User: The target is endonuclease III from Priestia: MSNVYKLTEKLLSYNEEASNRLKVVKAKEQSADFYEEVKPYAETFFSLLDEWEKAVRKWILETKPKYVHFTQVDAATENLHNVILQSFHKDTRAKQFSKMYISNKYFLESILAEKEKGA

The starting design is a 64-residue minibinder: MTPEERRRLALFVDPFAFVLSYKLGRLIRLAGEDGREPTPEEVARVIAESFQRAVAMVRSSEPN

Predicted starting complex, target first:
């Protein structure tokens, strides 16, 4: 139970870092190197994302939150994956990225809002 | 194959394999949780998405 909230907080941090990274990458007009920067960062992130998805799916089955559904988890998992990887590329389309970033933020915050109900 | 051709191939293949391993592994896990195997259509979609991501990475990394 508490594990899903901590994992969600970590993903919120990654989502925010991705937004900031894209701004830097575009300002420098230089994409990150795959071997030196993208791969090691994404390996850590993919491990976290997989752990989070398993935890949140179990949490939905166990607590049956009224407004959090499996389809939203599926969409957020895909959007978080794309946002993280796209954040390293100078040619990423900023409006599309922003829509995914905002969607991720709202959904992750909605999971954290369930924590506040209990206490 | 020349060393230059080998380097260009690796610059695409490595990101492609990296993304594909994640997306395909996730697809297999999710289908298994539902007591089934992935469909050919689901696998094809994952391959295409992974390919498109790898192309974007290579294209964006090229010098001006």
């Amino acid at each position: 139970m508490s594990n899903v909230y901590k994992l969600t907080e970590k993903l919120l941090s990654y989502n925010e870092e991705a937004s900031n990274r894209l701004k830097v990458v575009k300002a420098k007009e230089q994409s990150a190197d795959f071997y030196e920067e993208v791969k090691p960062y994404a390996e850590t992130f993919f491990s976290l994302l997989d752990e989070w998805e398993k935890a949140v799916r179990k949490w939905i089955l166990e607590t049956k939150p009224k407004y959090v559904h499996f389809t939203q988890v599926d969409a957020a998992t895909e959007n978080l994956h794309n946002v993280i990887l796209q954040s390293f590329h100078k040619d990423t389309r900023a409006k599309q990225f922003s829509k995914m970033y905002i969607s991720n933020k709202y959904f992750l915050e909605s999971i954290l809002a369930e924590k506040e109900k209990g206490a | 194959m020349t060393p230059e051709e080998r380097r260009r191939l690796a610059l695409f293949v490595d990101p492609f394999a990296f993304v594909l391993s994640y997306k395909l592994g996730r697809l297999i896990r999710l289908a298994g949780e539902d007591g089934r195997e992935p469909t050919p259509e689901e696998v094809a979609r994952v391959i295409a998405e992974s390919f498109q991501r790898a192309v974007a990475m290579v294209r964006s990394s090229e010098p001006n």

Where do they meet?

Reply: Every structure and outcome here is computed, with no affinity measurement behind it. The binder's first helix runs from the target's F34 and Y35, past F46, to a charged patch including D50, E53, R57 and D74. Its second helix lies against target L85 and reaches the loops carrying S31 and H89.

User: What does D14N do to the binder?

Reply: It is predicted to impair binding severely. Binder D14 rests against target Y35 and hydrogen-bonds to it, whereas the asparagine variant cannot be placed reliably. The side chains are similar in size, so the charged carboxylate may be the better partner for tyrosine. The starting design remains the baseline, the design each new variant is built on and compared with.

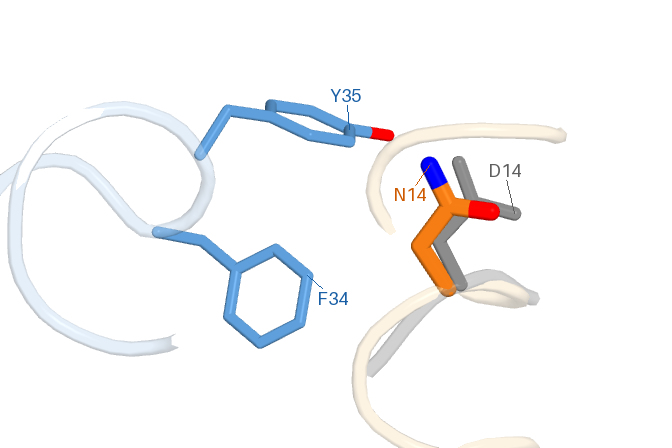
D14N is laid onto the earlier pose near target F34 and Y35, with the old side chain gray, the new one orange and target residues blue. Only one of the repeated predictions is pictured each time, with dashes for its possible hydrogen bonds; the description keeps to bonds found in a majority of the models.

User: What about K23T, M57S and R59N together?

Reply: Predicted affinity decreases sharply, so the baseline stays. Binder K23 forms a salt bridge with target E78, M57 lies against target L85 and H89, and R59 grazes target D91. Shorter polar replacements could forfeit these contacts, but there is no dependable pose, and no single substitution can be blamed.

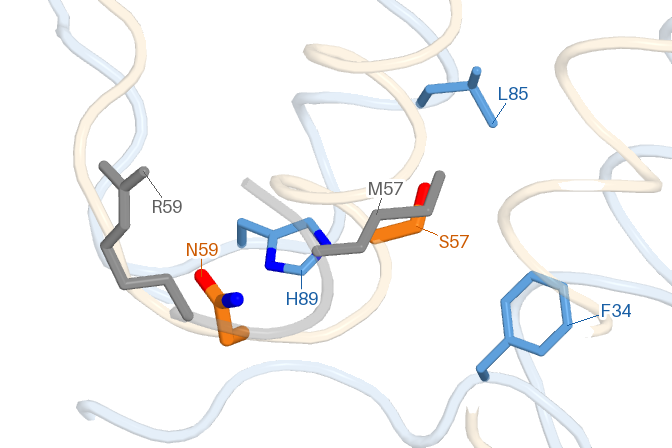
M57S and R59N are shown with target F34, L85 and H89.

User: And A56F?

Reply: The modelled interface improves greatly. Alanine at this second-helix position makes no lasting contact, while phenylalanine reaches target H89, D91 and T92. Binder S60 also gains hydrogen bonds to target D91, although binder A10 loses its backbone bond to target Y35. The ring probably fills unused space against the loop. A56F joins the baseline.

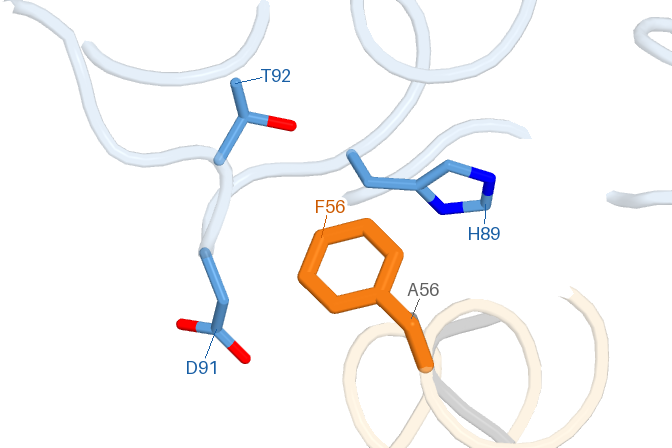
A56F is shown with target H89, D91 and T92.

User: How does R53L fare?

Reply: Predicted affinity is essentially unchanged, and the substitution is not kept. Binder R53 hydrogen-bonds to target N82 and leans on L85 and Q86; leucine only brushes target H81, N82 and L85. The arginine's contacts therefore seem dispensable.

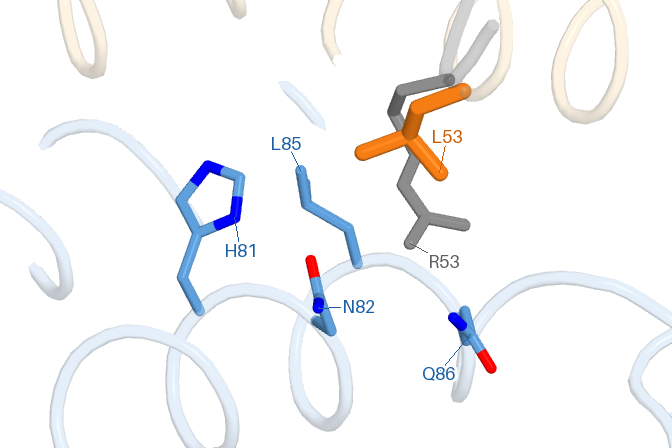
R53L appears beside target H81, N82, L85 and Q86.

User: What happens with D14L, R29K and E62M?

Reply: The modelled interface deteriorates badly, leaving no trustworthy pose, and the baseline stands. Leucine cannot reproduce binder D14's hydrogen bond to target Y35. Lysine keeps the charge of binder R29, which pairs with target D50 and E53, but changes its geometry. Binder E62 has only a glancing contact with target K90 to lose. Given D14N, position 14 is the leading suspect.

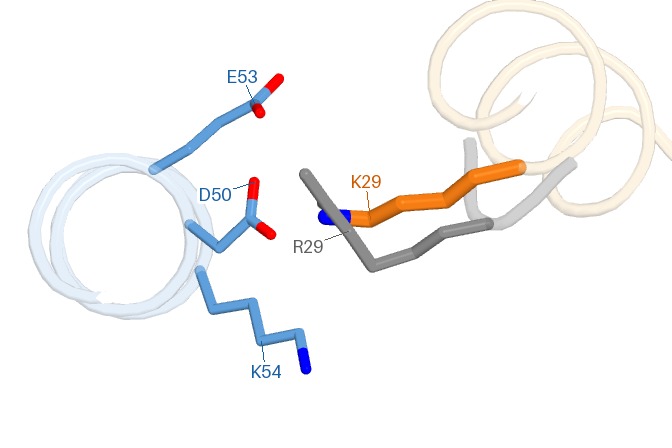
R29K is shown with target D50, E53 and K54.

User: What does S60N do?

Reply: It is predicted to impair binding greatly and is dropped. Binder S60 hydrogen-bonds to target S31 and to both the side chain and backbone of D91. Asparagine stays against target H89 and D91, but of the hydrogen bonds only that from its backbone to target S31 survives. A small hydroxyl apparently fits where a longer amide does not.

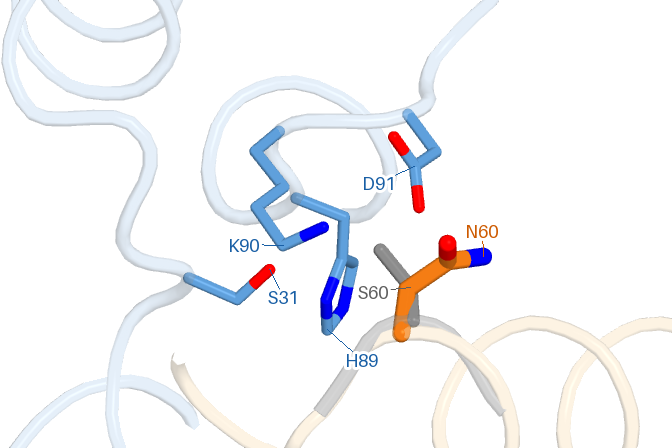
S60N appears among target S31, H89, K90 and D91.

User: And R26G?

Reply: Predicted affinity decreases steeply, so arginine stays. Binder R26 forms salt bridges with target E53 and D74 and lies against T77. The glycine variant has no reliable placement, plausibly because it removes those interactions and also loosens the first helix.

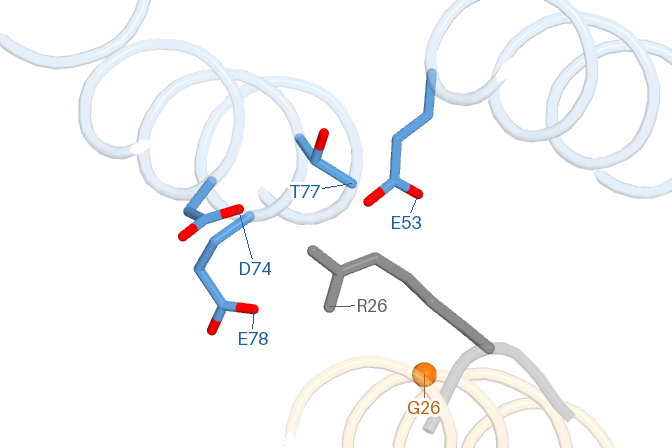
R26G is shown with target E53, D74, T77 and E78.

User: How about S60R?

Reply: The modelled interface deteriorates severely, and the baseline is retained. Arginine holds no stable target contact, so the serine's bonds to target S31 and D91 disappear, and binder F56 loses touch with D91 too. Although a positive charge might seem suited to that aspartate, the side chain is probably too large.

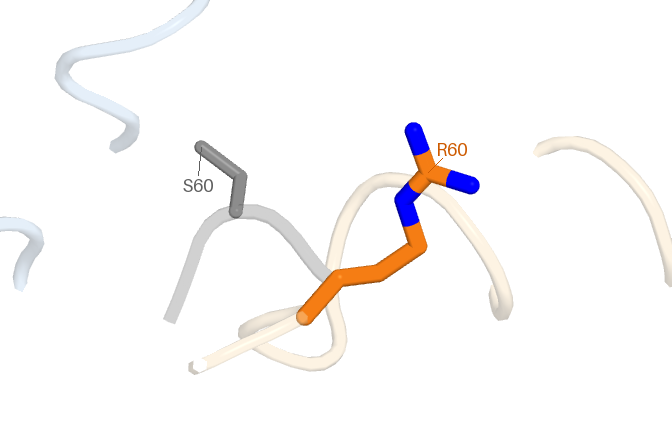
S60R is shown with the old binder laid onto the new pose and no target residue close enough to draw.

User: What comes of F18L with L30R?

Reply: The pair is predicted to improve binding, and both enter the baseline. Binder L18 keeps the phenylalanine's contacts with target F34, K39, A42 and F46, giving up E43. Binder R30 still touches target R57, now with like charges close together, but adds salt bridges to target E53 and D74. Either an easier hydrophobic fit or the added charge pairing could be responsible.

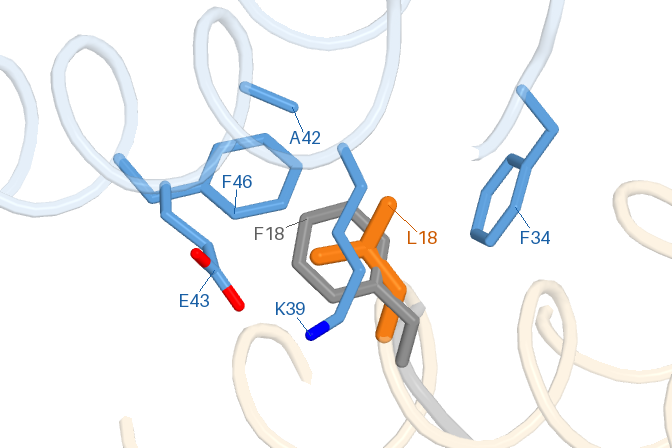
F18L appears with target F34, K39, A42, E43 and F46.

User: What about L11I, D14I and E62D?

Reply: Predicted affinity decreases greatly, and none is kept. Binder I14 touches target Y35 and K39 but lacks the aspartate's hydrogen bond. Binder position 11 loses its faint contact with target Y35, and position 62 its backbone bond to target K90. Binder S60 also sheds bonds to target S31 and K90, so the damage may be spread across the interface.

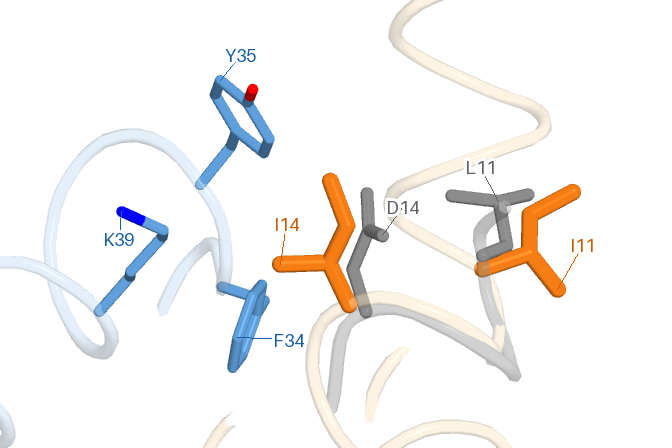
D14I and L11I are shown with target F34, Y35 and K39.

User: And R26K, R59E and S60E?

Reply: This combination is predicted to impair binding severely and is set aside without a credible pose. Lysine may reach target E53 less well than binder R26 does. The glutamates put negative charge near target D91, and one replaces the hydrogen-bonding serine. Any of these could contribute.

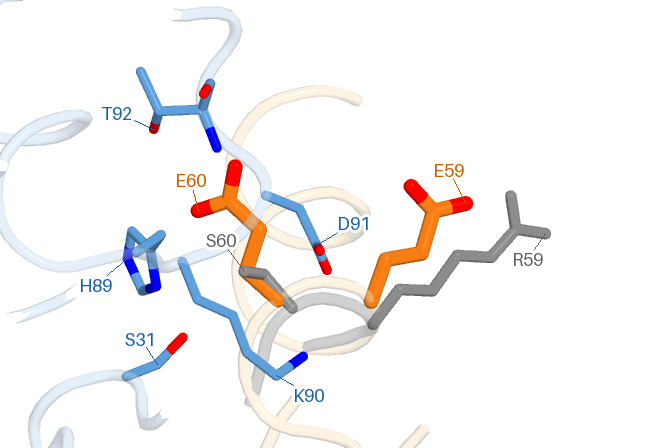
S60E and R59E are laid onto the earlier pose beside target S31, H89, K90, D91 and T92.

User: How do P3E, P15I and R53M fare?

Reply: Predicted affinity increases, making this the new baseline. Binder position 3 has no steady target contact before or after. Binder I15 meets target F34 as proline does, while binder L11 now settles against target F34 and Y35. Binder M53 lies along target N82 and L85, without the arginine's hydrogen bond. Removing a helical proline may let the first helix sit better, but its contribution is not isolated.

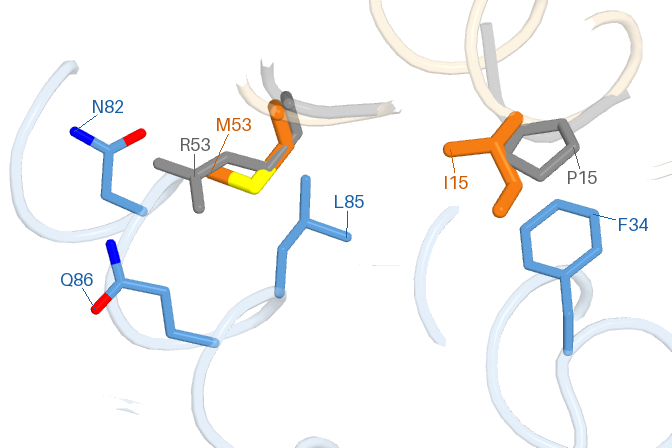
R53M and P15I appear with target F34, N82, L85 and Q86.

User: What do I28A and R30L do?

Reply: Predicted binding holds level, so the baseline is unchanged. Binder position 28 makes no persistent target contact with either side chain. Leucine at binder position 30 still touches target R57, losing both the salt bridge to target E53 and the like-charge encounter with R57. Those effects may cancel.

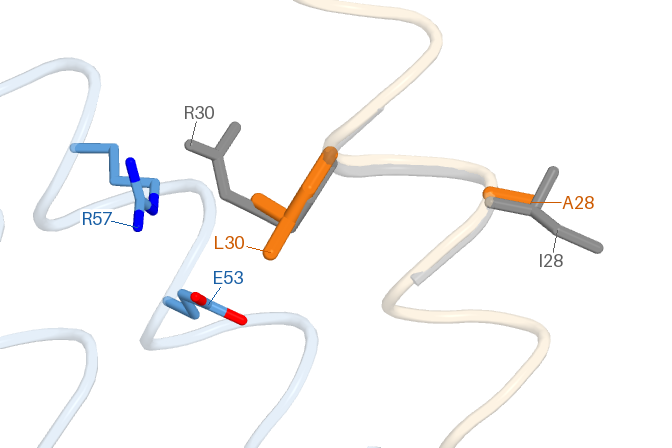
R30L and I28A are shown with target E53 and R57.

User: What about D14V, I15W and N64Y?

Reply: The modelled interface deteriorates, and the variant is not carried forward. Binder W15 extends beyond target F34 to V38 and L85. However, binder V14 touches target F34 and Y35 without a hydrogen bond, and Y64 loses the asparagine's bonds to target E29 and K90. Extra nonpolar contact apparently fails to repay the polar losses.

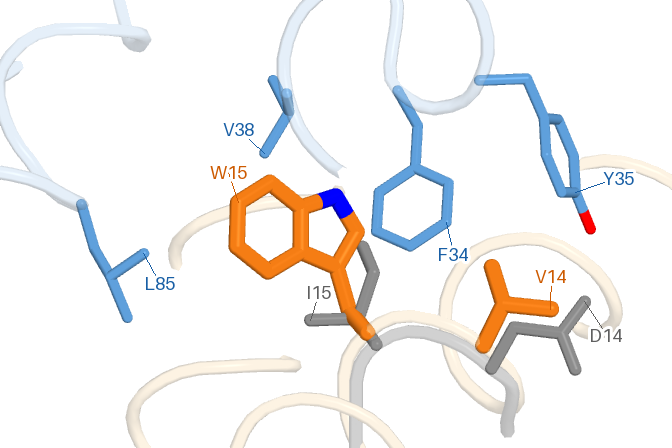
D14V and I15W appear with target F34, Y35, V38 and L85.

User: And R30L, Q52D and F56A?

Reply: Together they are predicted to impair binding, so the baseline stays. Binder A56 gives up the ring's contacts with target H89, D91 and T92. Binder L30 again loses the bridge to target E53, and position 52 has no regular contact either way. The earlier gain from A56F makes the missing ring the likeliest cause.

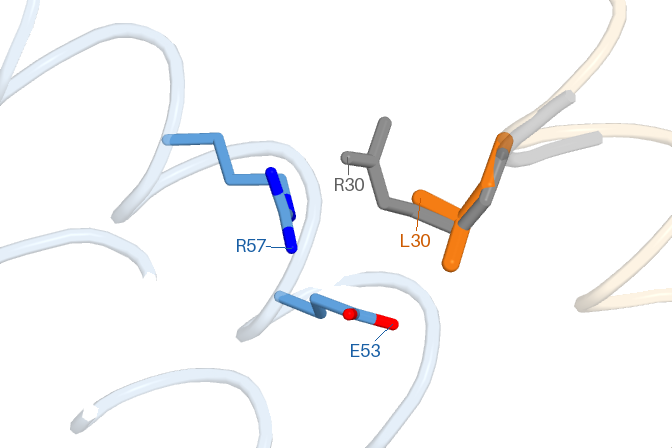
R30L is drawn beside target E53 and R57.

User: What does R30L do alone?

Reply: Predicted affinity stays about the same, and R30 is retained. Leucine keeps the contact with target R57 without the bridge to E53, while binder Y22 gains contact with target L49. This hints that F18L mattered more in the earlier pair, although the baseline has changed since.

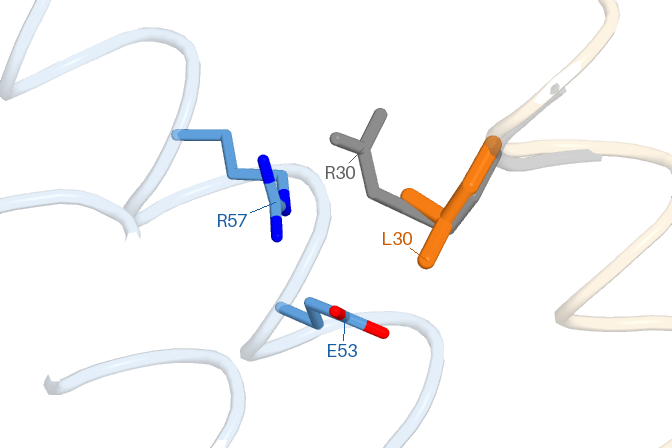
The single substitution R30L is shown with target E53 and R57.

User: How about D14V, S60H and S61N?

Reply: The modelled interface deteriorates greatly, and all are discarded. Binder V14 again lacks the hydrogen bond to target Y35. Binder H60 still bonds to target D91 but loses the serine's side-chain bond to S31 and its bonds to the K90 and D91 backbone. Binder N61, like the serine it replaces, only skims the target. Binder F56 also loses target D91 and T92, suggesting that histidine disturbs the fit against this loop.

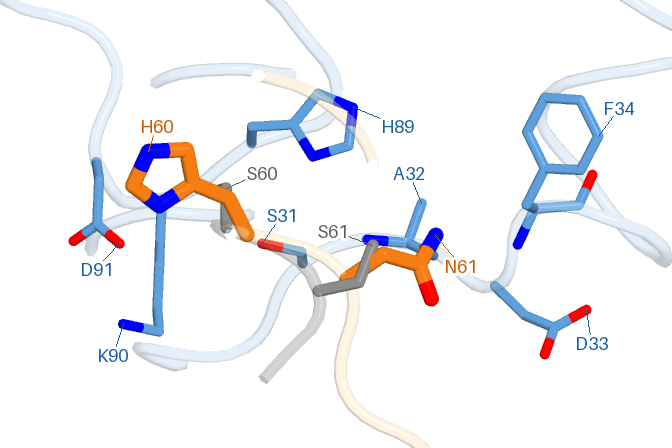
S60H and S61N appear with target S31, A32, D33, F34, H89, K90 and D91.

User: What happens with L18K and R29Y?

Reply: Predicted affinity decreases drastically, with no convincing pose, and neither is kept. Binder L18 sits against target F34 and F46, where a partly buried charge would probably be costly. Tyrosine cannot replace binder R29's salt bridges to target D50 and E53. The two effects cannot be separated here.

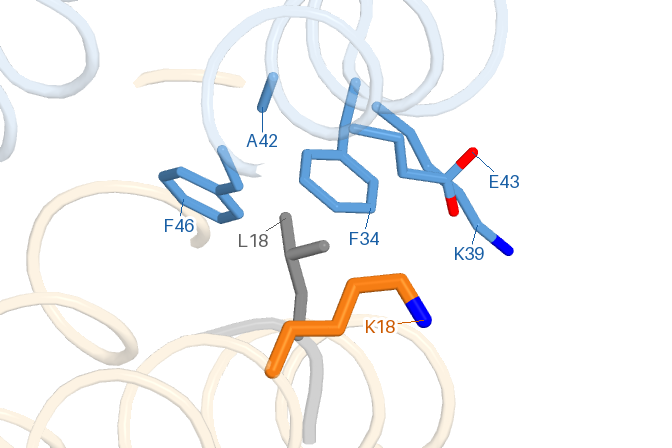
L18K is shown with target F34, K39, A42, E43 and F46.

User: Which design comes out best overall?

Reply: It carries P3E, P15I, F18L, L30R, R53M and A56F: MTEEERRRLALFVDIFALVLSYKLGRLIRRAGEDGREPTPEEVARVIAESFQMAVFMVRSSEPN

It is predicted to bind far better than the starting design, and its interface is modelled with confidence.

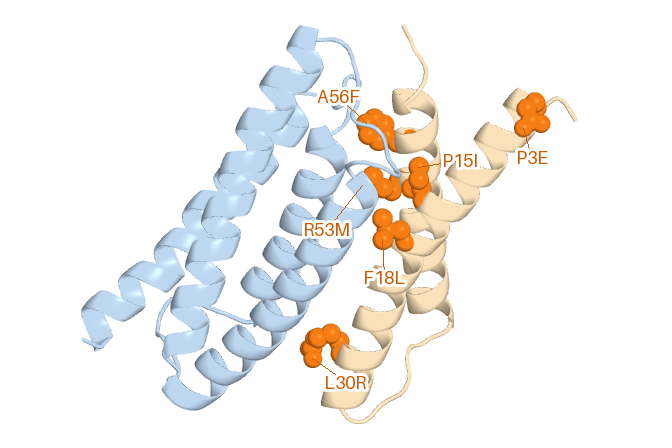
The whole final complex shows the target in pale blue and the binder in pale orange, with side chains that differ from the start as orange spheres.

User: What does this target want from a binder?

Reply: The predictions favor precise polar contacts around a hydrophobic middle. Single substitutions give the clearest support to four binder residues: aspartate at 14 to hydrogen-bond with target Y35, arginine at 26 to pair with target E53 and D74, phenylalanine at 56 to cover target H89, D91 and T92, and a small serine at 60 to link target S31 and D91.

With less direct support, they favor nonpolar binder residues at 11, 15, 18 and 57 around target F34, and arginine at 29 facing target D50 and E53. Binder Y22 contacts target F46 and H81 but is never varied. Binder positions 30 and 53 are more forgiving, each accepting arginine or leucine about equally.

The predictions argue against replacing binder D14 with an amide or a hydrophobic residue, enlarging S60, or stripping back the side chains at 26 and 56. More tentatively, they disfavor a positive charge at binder position 18, against the target's aromatic patch.